# Fitting a nanobody to a DUF4176 domain-containing protein

The surface that the nanobody covered on its target, a DUF4176 domain-containing protein from Collinsella intestinalis, was built from strands, a short helical segment and nearby loops. Methionines and aromatic side chains gave it a nonpolar patch, accompanied by several acidic residues and an arginine.

Target sequence: MNGHNEWLPIGSVVLMDGGSRAVTITGCMLREESGQLWDYVGVPHPQGWSGPGSLMVFNRGDIARVVALGYMDPDGDRFLAELDAHDEEWRQHRADAAAAHGSVDTDRGADV

Starting nanobody: EVQLVESGGGLVQAGGSLRLSCVASGITLGRGGVAWYRQPPGNERDWVATIAFSITEYADSVKGRFTVSRDNAKNTLYLQMNSLEPEDTATYYCWDLFYDIWGQGTLVTVSS

Co-folded model of the target and the binder:
Amino acid sequence: MNGHNEWLPIGSVVLMDGGSRAVTITGCMLREESGQLWDYVGVPHPQGWSGPGSLMVFNRGDIARVVALGYMDPDGDRFLAELDAHDEEWRQHRADAAAAHGSVDTDRGADV
Amino acid sequence: EVQLVESGGGLVQAGGSLRLSCVASGITLGRGGVAWYRQPPGNERDWVATIAFSITEYADSVKGRFTVSRDNAKNTLYLQMNSLEPEDTATYYCWDLFYDIWGQGTLVTVSS
């Protein structure tokens, strides 16, 4: 059930596995200052961004349900296609970064 | 079950120091902002400090005296409290934004 492996458009609202909090996706392919990599960055629904402490990071594997899709147009379609084109390399880099920091990679189903 | 457990509270003389700990179990800290709040006797719960990734923020009343930090390897949030004043007397709680959960609190009493 967890494993929304497709990239979602920015602005999508999702529910997290293991939590009751809805999250609006505001960015993707995030690199933290620590070097850790995350599929998404988002803000809590419904209040949104209220400062750096309101940001949340997570991976596609953390998503239990998609509540709403973000706005889609040709620019958005091209952006998601670019993410897809680089996704295998991204997932490898994310896994490598997680191992280096002792973190758990939550994206399941990445074996091909 | 997800929980946060605070410790390190106690009785201390004005001008003294304490270090509070908040240990997370069932979750990994660092997916969003994690904060300290405090509730003085007979009053509402007040924000004290937040750490999100590498960014820290403090309430004006504690700036320069309190330091928030996080140890990812120990899944623990810390609050170092120096130059304590009687007005710092409160029950201190940790809060995790990503999971929207609170700890049970640890009592700090600062005597004059």
């Amino acid at each position: 059930m967890n494993g929304h492996n497709e990239w979602l458009p920015i602005g999508s609202v999702v529910l997290m596995d293991g939590g009751s909090r809805a999250v609006t996706i505001t960015g993707c392919m995030l690199r933290e200052e620590s070097g850790q990599l995350w599929d998404y960055v988002g803000v809590p629904h419904p209040q949104g961004w209220s400062g750096p402490g309101s940001l949340m990071v997570f991976n596609r594997g953390d998503i239990a349900r998609v509540v709403a899709l973000g706005y889609m147009d040709p620019d958005g379609d091209r952006f998601l296609a670019e993410l897809d084109a680089h996704d295998e390399e991204w997932r490898q880099h994310r896994a490598d970064a997680a191992a280096a920091h002792g973190s758990v990679d939550t994206d399941r189903g990445a074996d091909v | 079950e997800v929980q946060l457990v605070e410790s390190g509270g106690g009785l201390v003389q004005a001008g003294g120091s304490l270090r509070l700990s908040c240990v997370a179990s069932g979750i990994t800290l660092g997916r969003g902002g994690v904060a300290w709040y405090r509730q003085p006797p007979g009053n509402e719960r007040d924000w004290v400090a937040t750490i999100a990734f590498s960014i820290t923020e403090y309430a004006d009343s504690v700036k320069g005296r309190f330091t928030v930090s996080r140890d990812n390897a120990k899944n623990t949030l810390y609050l170092q409290m120096n130059s304590l004043e009687p007005e710092d007397t409160a029950t201190y709680y940790c809060w995790d934004l990503f999971y929207d959960i609170w700890g049970q609190g640890t009592l700090v009493t600062v005597s004059s």

Residues are numbered sequentially along each chain, not by an antibody scheme. All structures and effects described here came from computation, and none was measured experimentally. Each mutant was made from, and compared with, the best design up to that point, called the parent.

## CDR2 and the helical segment

The mutation I55Y made the nanobody more likely to bind, by the model. In CDR2, I55 had rested against target P52 in the helical segment. Tyrosine kept that contact and extended it to target G53. Aromatic rings lie well against proline and the exposed backbone of glycine, which probably explains the gain. I55Y became the parent.

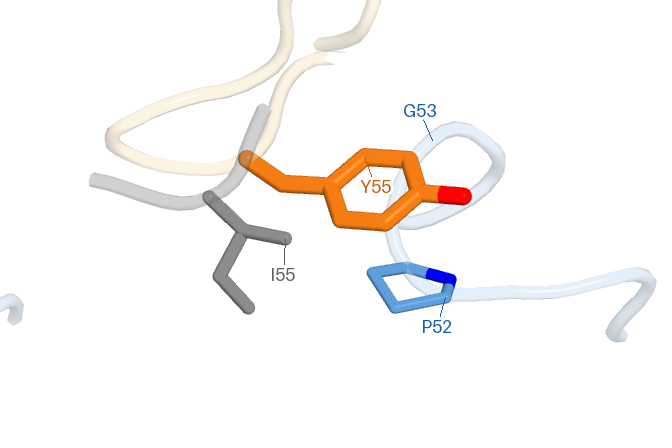
I55Y is shown beside target P52 and G53, with the old side chain in gray, the new one in orange and target residues in blue. Here and below, any dashes link polar atoms that lie close in one sampled model; the discussion ignores those that don't recur across predictions.

## CDR1 and CDR3 along the strands

The CDR1 double mutant R31I/G32M was predicted to be far less likely to bind. In the parent, R31 lay against target W38, formed a backbone hydrogen bond with target V57 and made a salt bridge with target D62, while G32 only grazed target L55 and M56. The mutant could not be placed reliably. Either the lost charge or the added bulk might have been responsible, and both mutations were discarded.

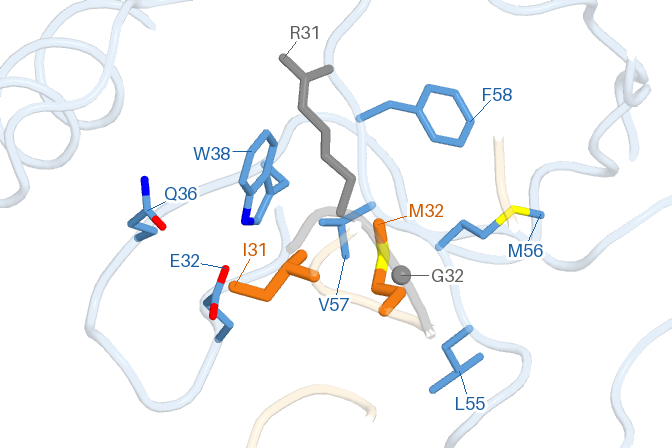
R31I/G32M is overlaid on the parent's pose near target W38, L55, M56 and V57.

With R31Y/F98W, modelled binding also became far less likely. F98, in CDR3, had nestled among target M16, M56 and F58, but no dependable structure emerged to show the new contacts. Tyrosine could not supply the charge of R31, and tryptophan may have been too large for the nonpolar patch. Their effects could not be separated, and the parent stood.

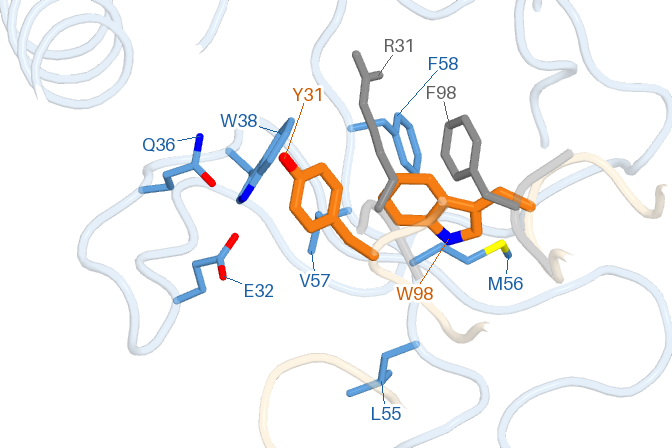
R31Y/F98W is superimposed on the parent's pose beside target W38, M56, V57 and F58.

G32M alone left the nanobody far less likely to bind in the model. Where glycine had brushed target L55 and M56, a long side chain plausibly had no room, although the mutant's position was too uncertain to confirm a clash. G32M was dropped. Because it was so damaging by itself, the earlier double mutant said little about R31I.

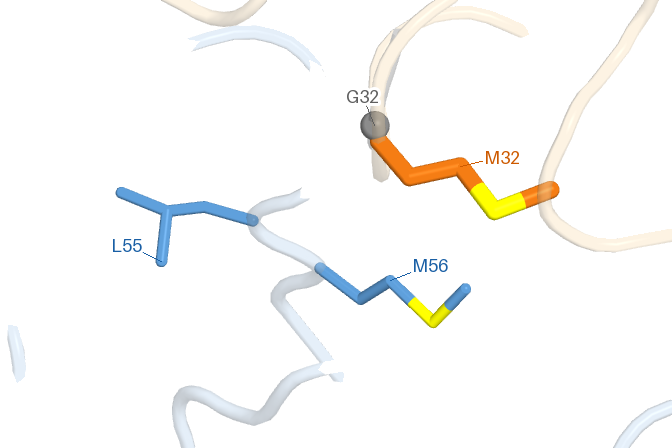
G32M is shown next to target L55 and M56.

The model rated F98I far less likely to bind. Isoleucine preserved the nonpolar character of the position, yet the mutant found no well-defined place on the target. Greasiness alone seemed insufficient: a flat ring suits methionines and aromatic neighbors such as target M16, M56 and F58, and a shorter, branched chain probably could not fill the same space. F98 stayed.

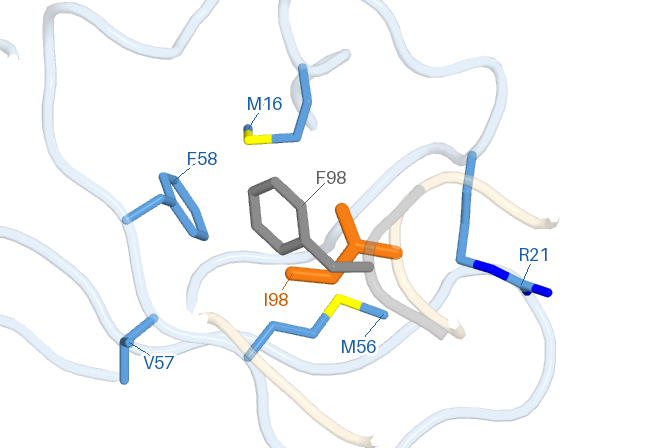
F98I is shown with target M16, M56 and F58.

For R31P, the computed likelihood of binding fell sharply. Proline has neither a charge for target D62 nor a long chain to lay against target W38. It also lacks an amide hydrogen and restricts the backbone, which could have disturbed the pairing with target V57. Without a trustworthy pose these explanations remained inferences, and the parent still carried only I55Y.

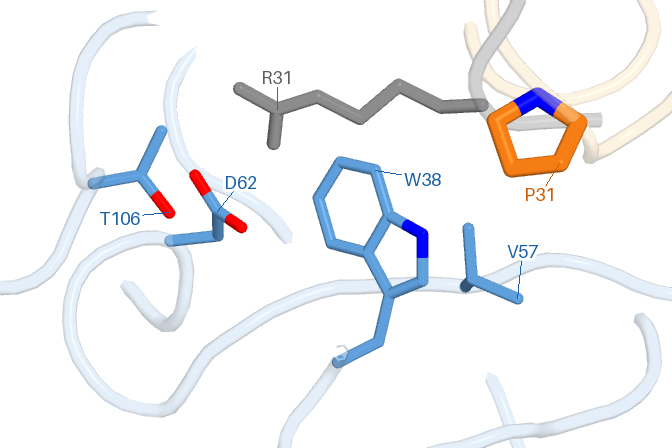
R31P is laid onto the parent's pose near target W38, V57 and D62.

## CDR1 and CDR2 where helix meets strand

G32S/A52F was more likely to bind than its parent, according to the model. Unlike glycine, S32 hydrogen-bonded to the backbone of target G53 and L55 and pressed against target M56. Its neighbor G33 gained a backbone hydrogen bond with target G53. In CDR2, A52 had touched target G53, and F52 reached target L55 as well. Meanwhile Y55 lost contact with target G53, and binder L97 with target P44.

A small hydroxyl-bearing side chain apparently suited a space that methionine had not, though the phenylalanine may have contributed as much. Both mutations were carried forward.

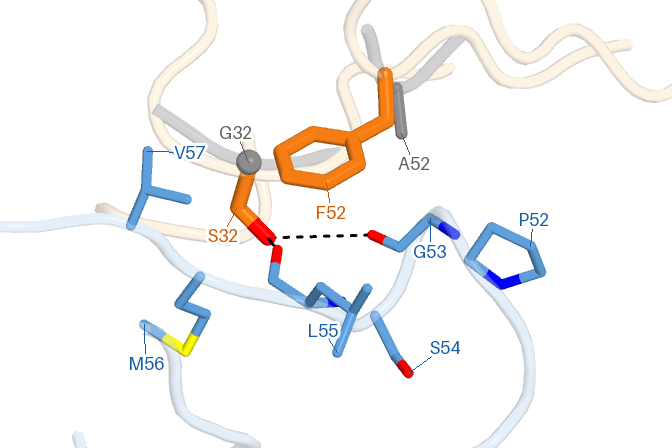
G32S/A52F is shown along target residues P52 to V57.

Introducing R31Q/S32L made predicted binding far less likely. Glutamine could not reproduce the salt bridge to target D62, and leucine had no hydroxyl for the backbone of target G53 and L55. The complex was too uncertain for new contacts to be read. Crowding at binder position 32 would agree with G32M, but the mutations were not tested apart. Neither was kept.

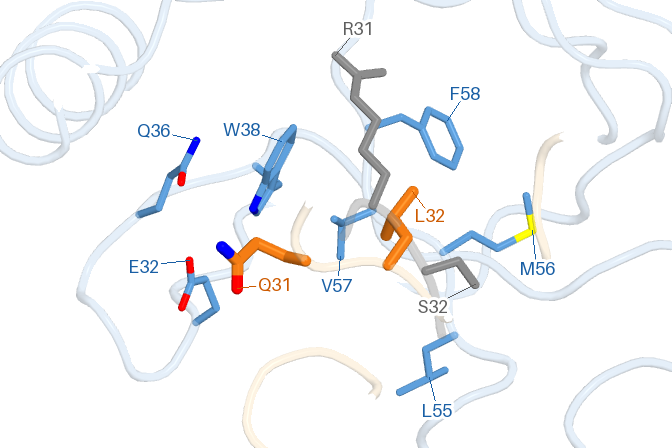
R31Q/S32L is overlaid on the parent's pose with target W38, L55, M56 and V57.

## CDR2, CDR3 and the charged residues

F53D raised the modelled likelihood of binding. In CDR2, F53 had leaned on target E32 and V57. Aspartate instead lay against target E32 and E33 and hydrogen-bonded to the backbone of target E33 and S34. Binder S54 also settled against target E33, while F52 lost its contact with target G53.

Charge alone would have argued against this mutation, since it placed a carboxylate beside target glutamates. The new backbone hydrogen bonds presumably outweighed the repulsion, and F53D joined the parent.

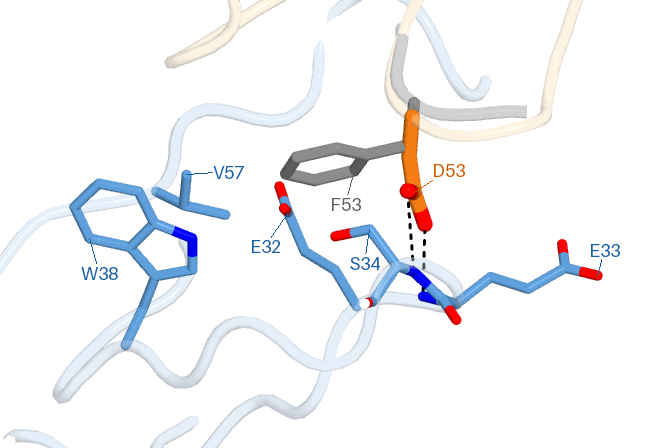
F53D is shown beside target E32, E33, S34 and V57.

The S32A/Y55L mutant was far less likely to bind, by the model. A32 still touched target M56 but lost the serine's hydrogen bonds to target G53 and L55. The new leucine met target P52, as tyrosine had. Elsewhere, binder G33 gained a backbone hydrogen bond with target L55 and binder E57 reached target P52, but binder S54 lost its hydrogen bond to target E33. The missing serine hydroxyl was a plausible cause, although loss of the tyrosine ring may also have mattered. The pair was rejected.

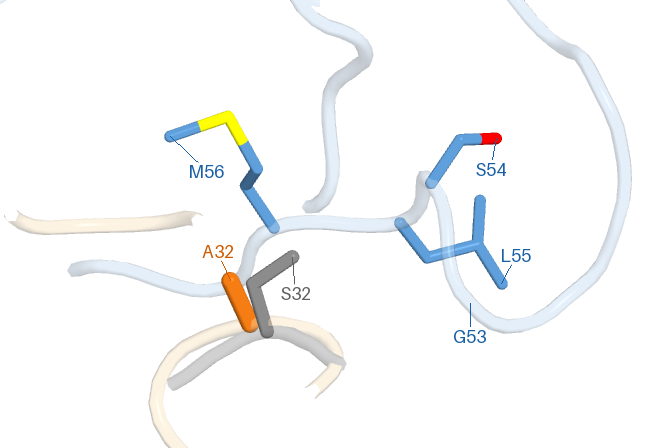
S32A is shown against target G53, S54, L55 and M56.

Y55F/D100Q came out of the prediction far less likely to bind. D100, in CDR3, had lain against target R21 and formed a salt bridge with it, which neutral glutamine could not do. Phenylalanine retained the ring that had faced target P52. The lost charge was therefore the stronger chemical suspect, but neither a reliable structure nor a single mutant tested that idea. The parent was unchanged.

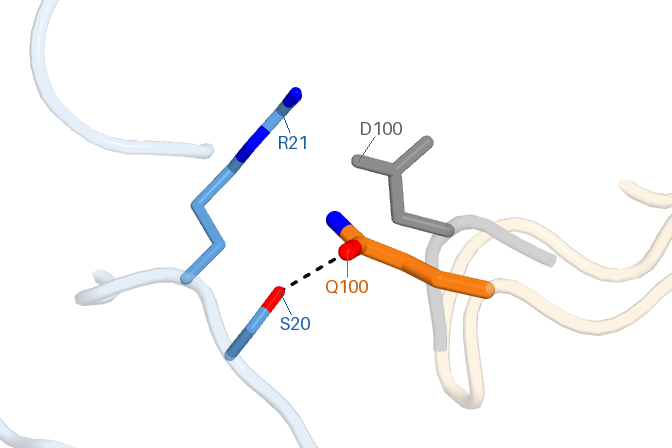
D100Q is shown near target S20 and R21.

Together, L97N/D100E gave a nanobody that the model found more likely to bind. L97 had contacted target S54 and M56, whereas N97 hydrogen-bonded to target R21 through both backbone and side chain. E100 preserved the packing and salt bridge with target R21 and, being a methylene longer than aspartate, also reached target S20 with a hydrogen bond. CDR3 thus traded some nonpolar contact for a polar network around the target loop, which likely produced the gain. The pair passed into the parent, with the share of each unknown.

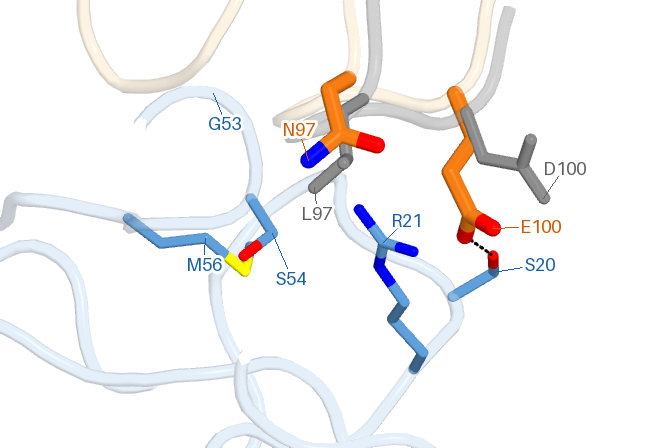
L97N/D100E is shown with target S20, R21, S54 and M56.

## Ion pairs across the three CDRs

R31Y, on its own, made binding far less likely in the model. Y31 maintained the backbone hydrogen bond with target V57 and contacted target W38, F58 and D62, but it offered target D62 a hydrogen bond in place of a salt bridge. Binder Y99 gained contact with target G18, while F98 parted from target F58, and binder D53 and S54 no longer packed against target E33. The added aromatic surface seemingly could not repay the lost charge and loosened packing, so R31 remained.

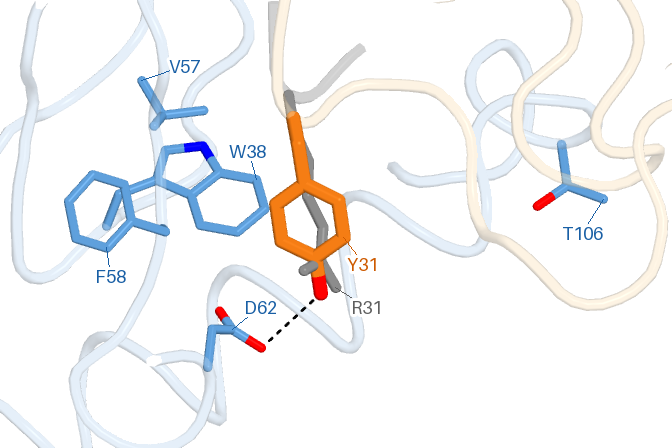
R31Y is shown among target W38, V57, F58 and D62.

The combination R31H/E100Q was computed to be less likely to bind. H31 lay against target W38 and hydrogen-bonded to the backbone of target V57 through both main chain and side chain, but the salt bridge to target D62 was gone. Q100 still touched target R21, with a hydrogen bond replacing the salt bridge, and no longer bonded to target S20. N97 lost its hydrogen bonds to target R21 and D53 its packing with target E33, although Y99 met target G18. Largely neutral polar groups appeared to be incomplete substitutes for charged ones, and neither was adopted.

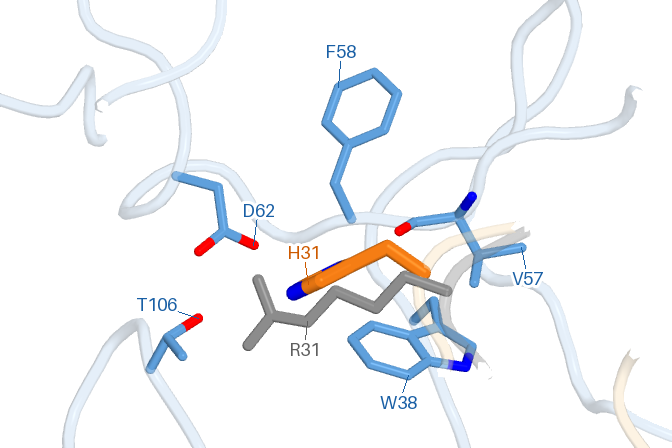
R31H is shown beside target W38, V57 and D62.

D53K/F98Y lowered the predicted likelihood of binding. K53 formed a salt bridge with target E32 but gave up the hydrogen bonds to the backbone of target E33 and S34. Y98 held on to target M56 and F58 and lost target M16. The nanobody also shifted, bringing F52 against target P52 and G53 and removing the packing of binder S54 with target E33. Either mutation could have caused the decline, but a new ion pair was not enough to prevent it. The parent was retained.

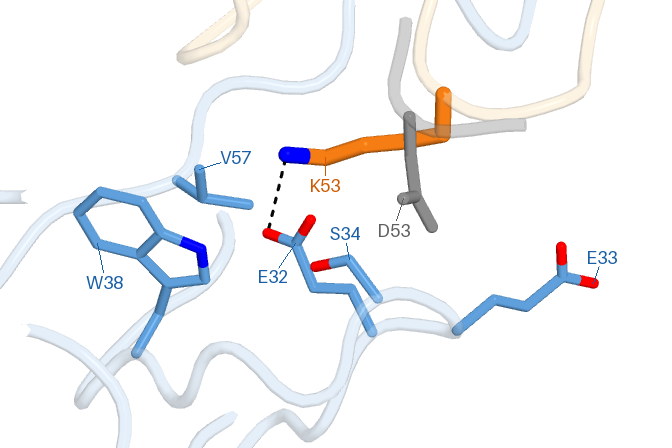
D53K is shown next to target E32, E33 and S34.

With Y99N/E100Y in CDR3, the nanobody was far less likely to bind, as modelled. Y99 had only skimmed target G18, and N99 made similarly faint contact with target S20. Y100 still rested on target R21, but without the salt bridge or the hydrogen bond to target S20. The contacts pointed to the missing carboxylate, though a role for Y99 in shaping the loop could not be excluded. Both mutations were set aside.

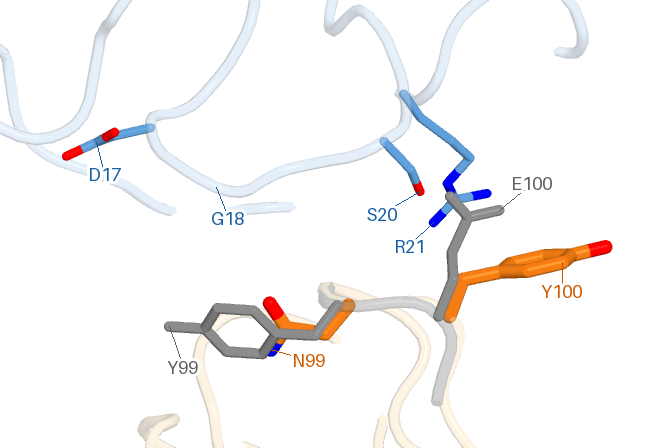
Y99N/E100Y is shown with target D17, G18, S20 and R21.

The R31W mutant was judged by the model to be far less likely to bind. It gave no credible pose to compare with the arginine's contacts at target V57 and D62. Like tyrosine and proline, tryptophan removed the positive charge, and its rigid bulk may have added to the cost. It was not carried forward.

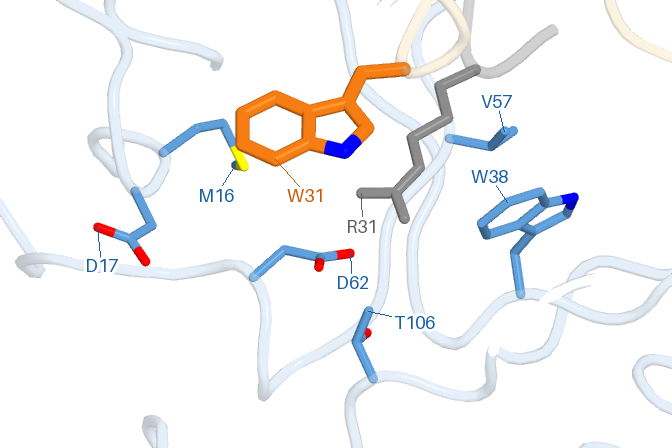
R31W is shown near target W38, V57 and D62.

## The whole interface

The best design carried G32S/A52F/F53D/I55Y/L97N/D100E. By the model, it was far more likely to bind than the starting nanobody, and its interface was predicted with confidence.

Final nanobody: EVQLVESGGGLVQAGGSLRLSCVASGITLGRSGVAWYRQPPGNERDWVATIFDSYTEYADSVKGRFTVSRDNAKNTLYLQMNSLEPEDTATYYCWDNFYEIWGQGTLVTVSS

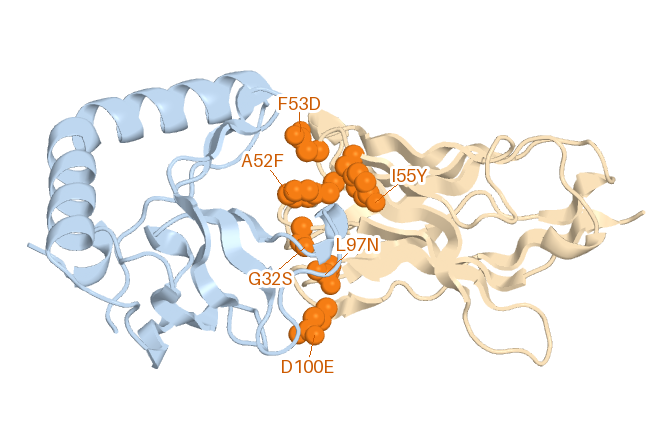
The final complex is shown with the target in pale blue, the nanobody in pale orange and the side chains that differ from the start as orange spheres.

The predictions favored a binder with arginine at position 31 to pair with target D62, and phenylalanine at 98 to fit among target M16, M56 and F58. They also favored an acid at 100 for target R21, best seen as glutamate together with asparagine at 97. Exposed target backbone was suited by short polar side chains, serine at binder position 32 and aspartate at 53, the latter despite nearby negative charge. Along the helical segment and adjoining residues, the preferred design placed tyrosine at binder position 55 and phenylalanine at 52, although the latter was never introduced alone.

The changes to avoid, by the same predictions, were replacing R31, putting a bulky side chain at binder position 32 and exchanging the F98 ring for a branched chain. Larger rings at 98, neutral residues at 100 and removal of the S32 hydroxyl or D53 carboxylate also appeared unfavorable, though that evidence came from double mutants.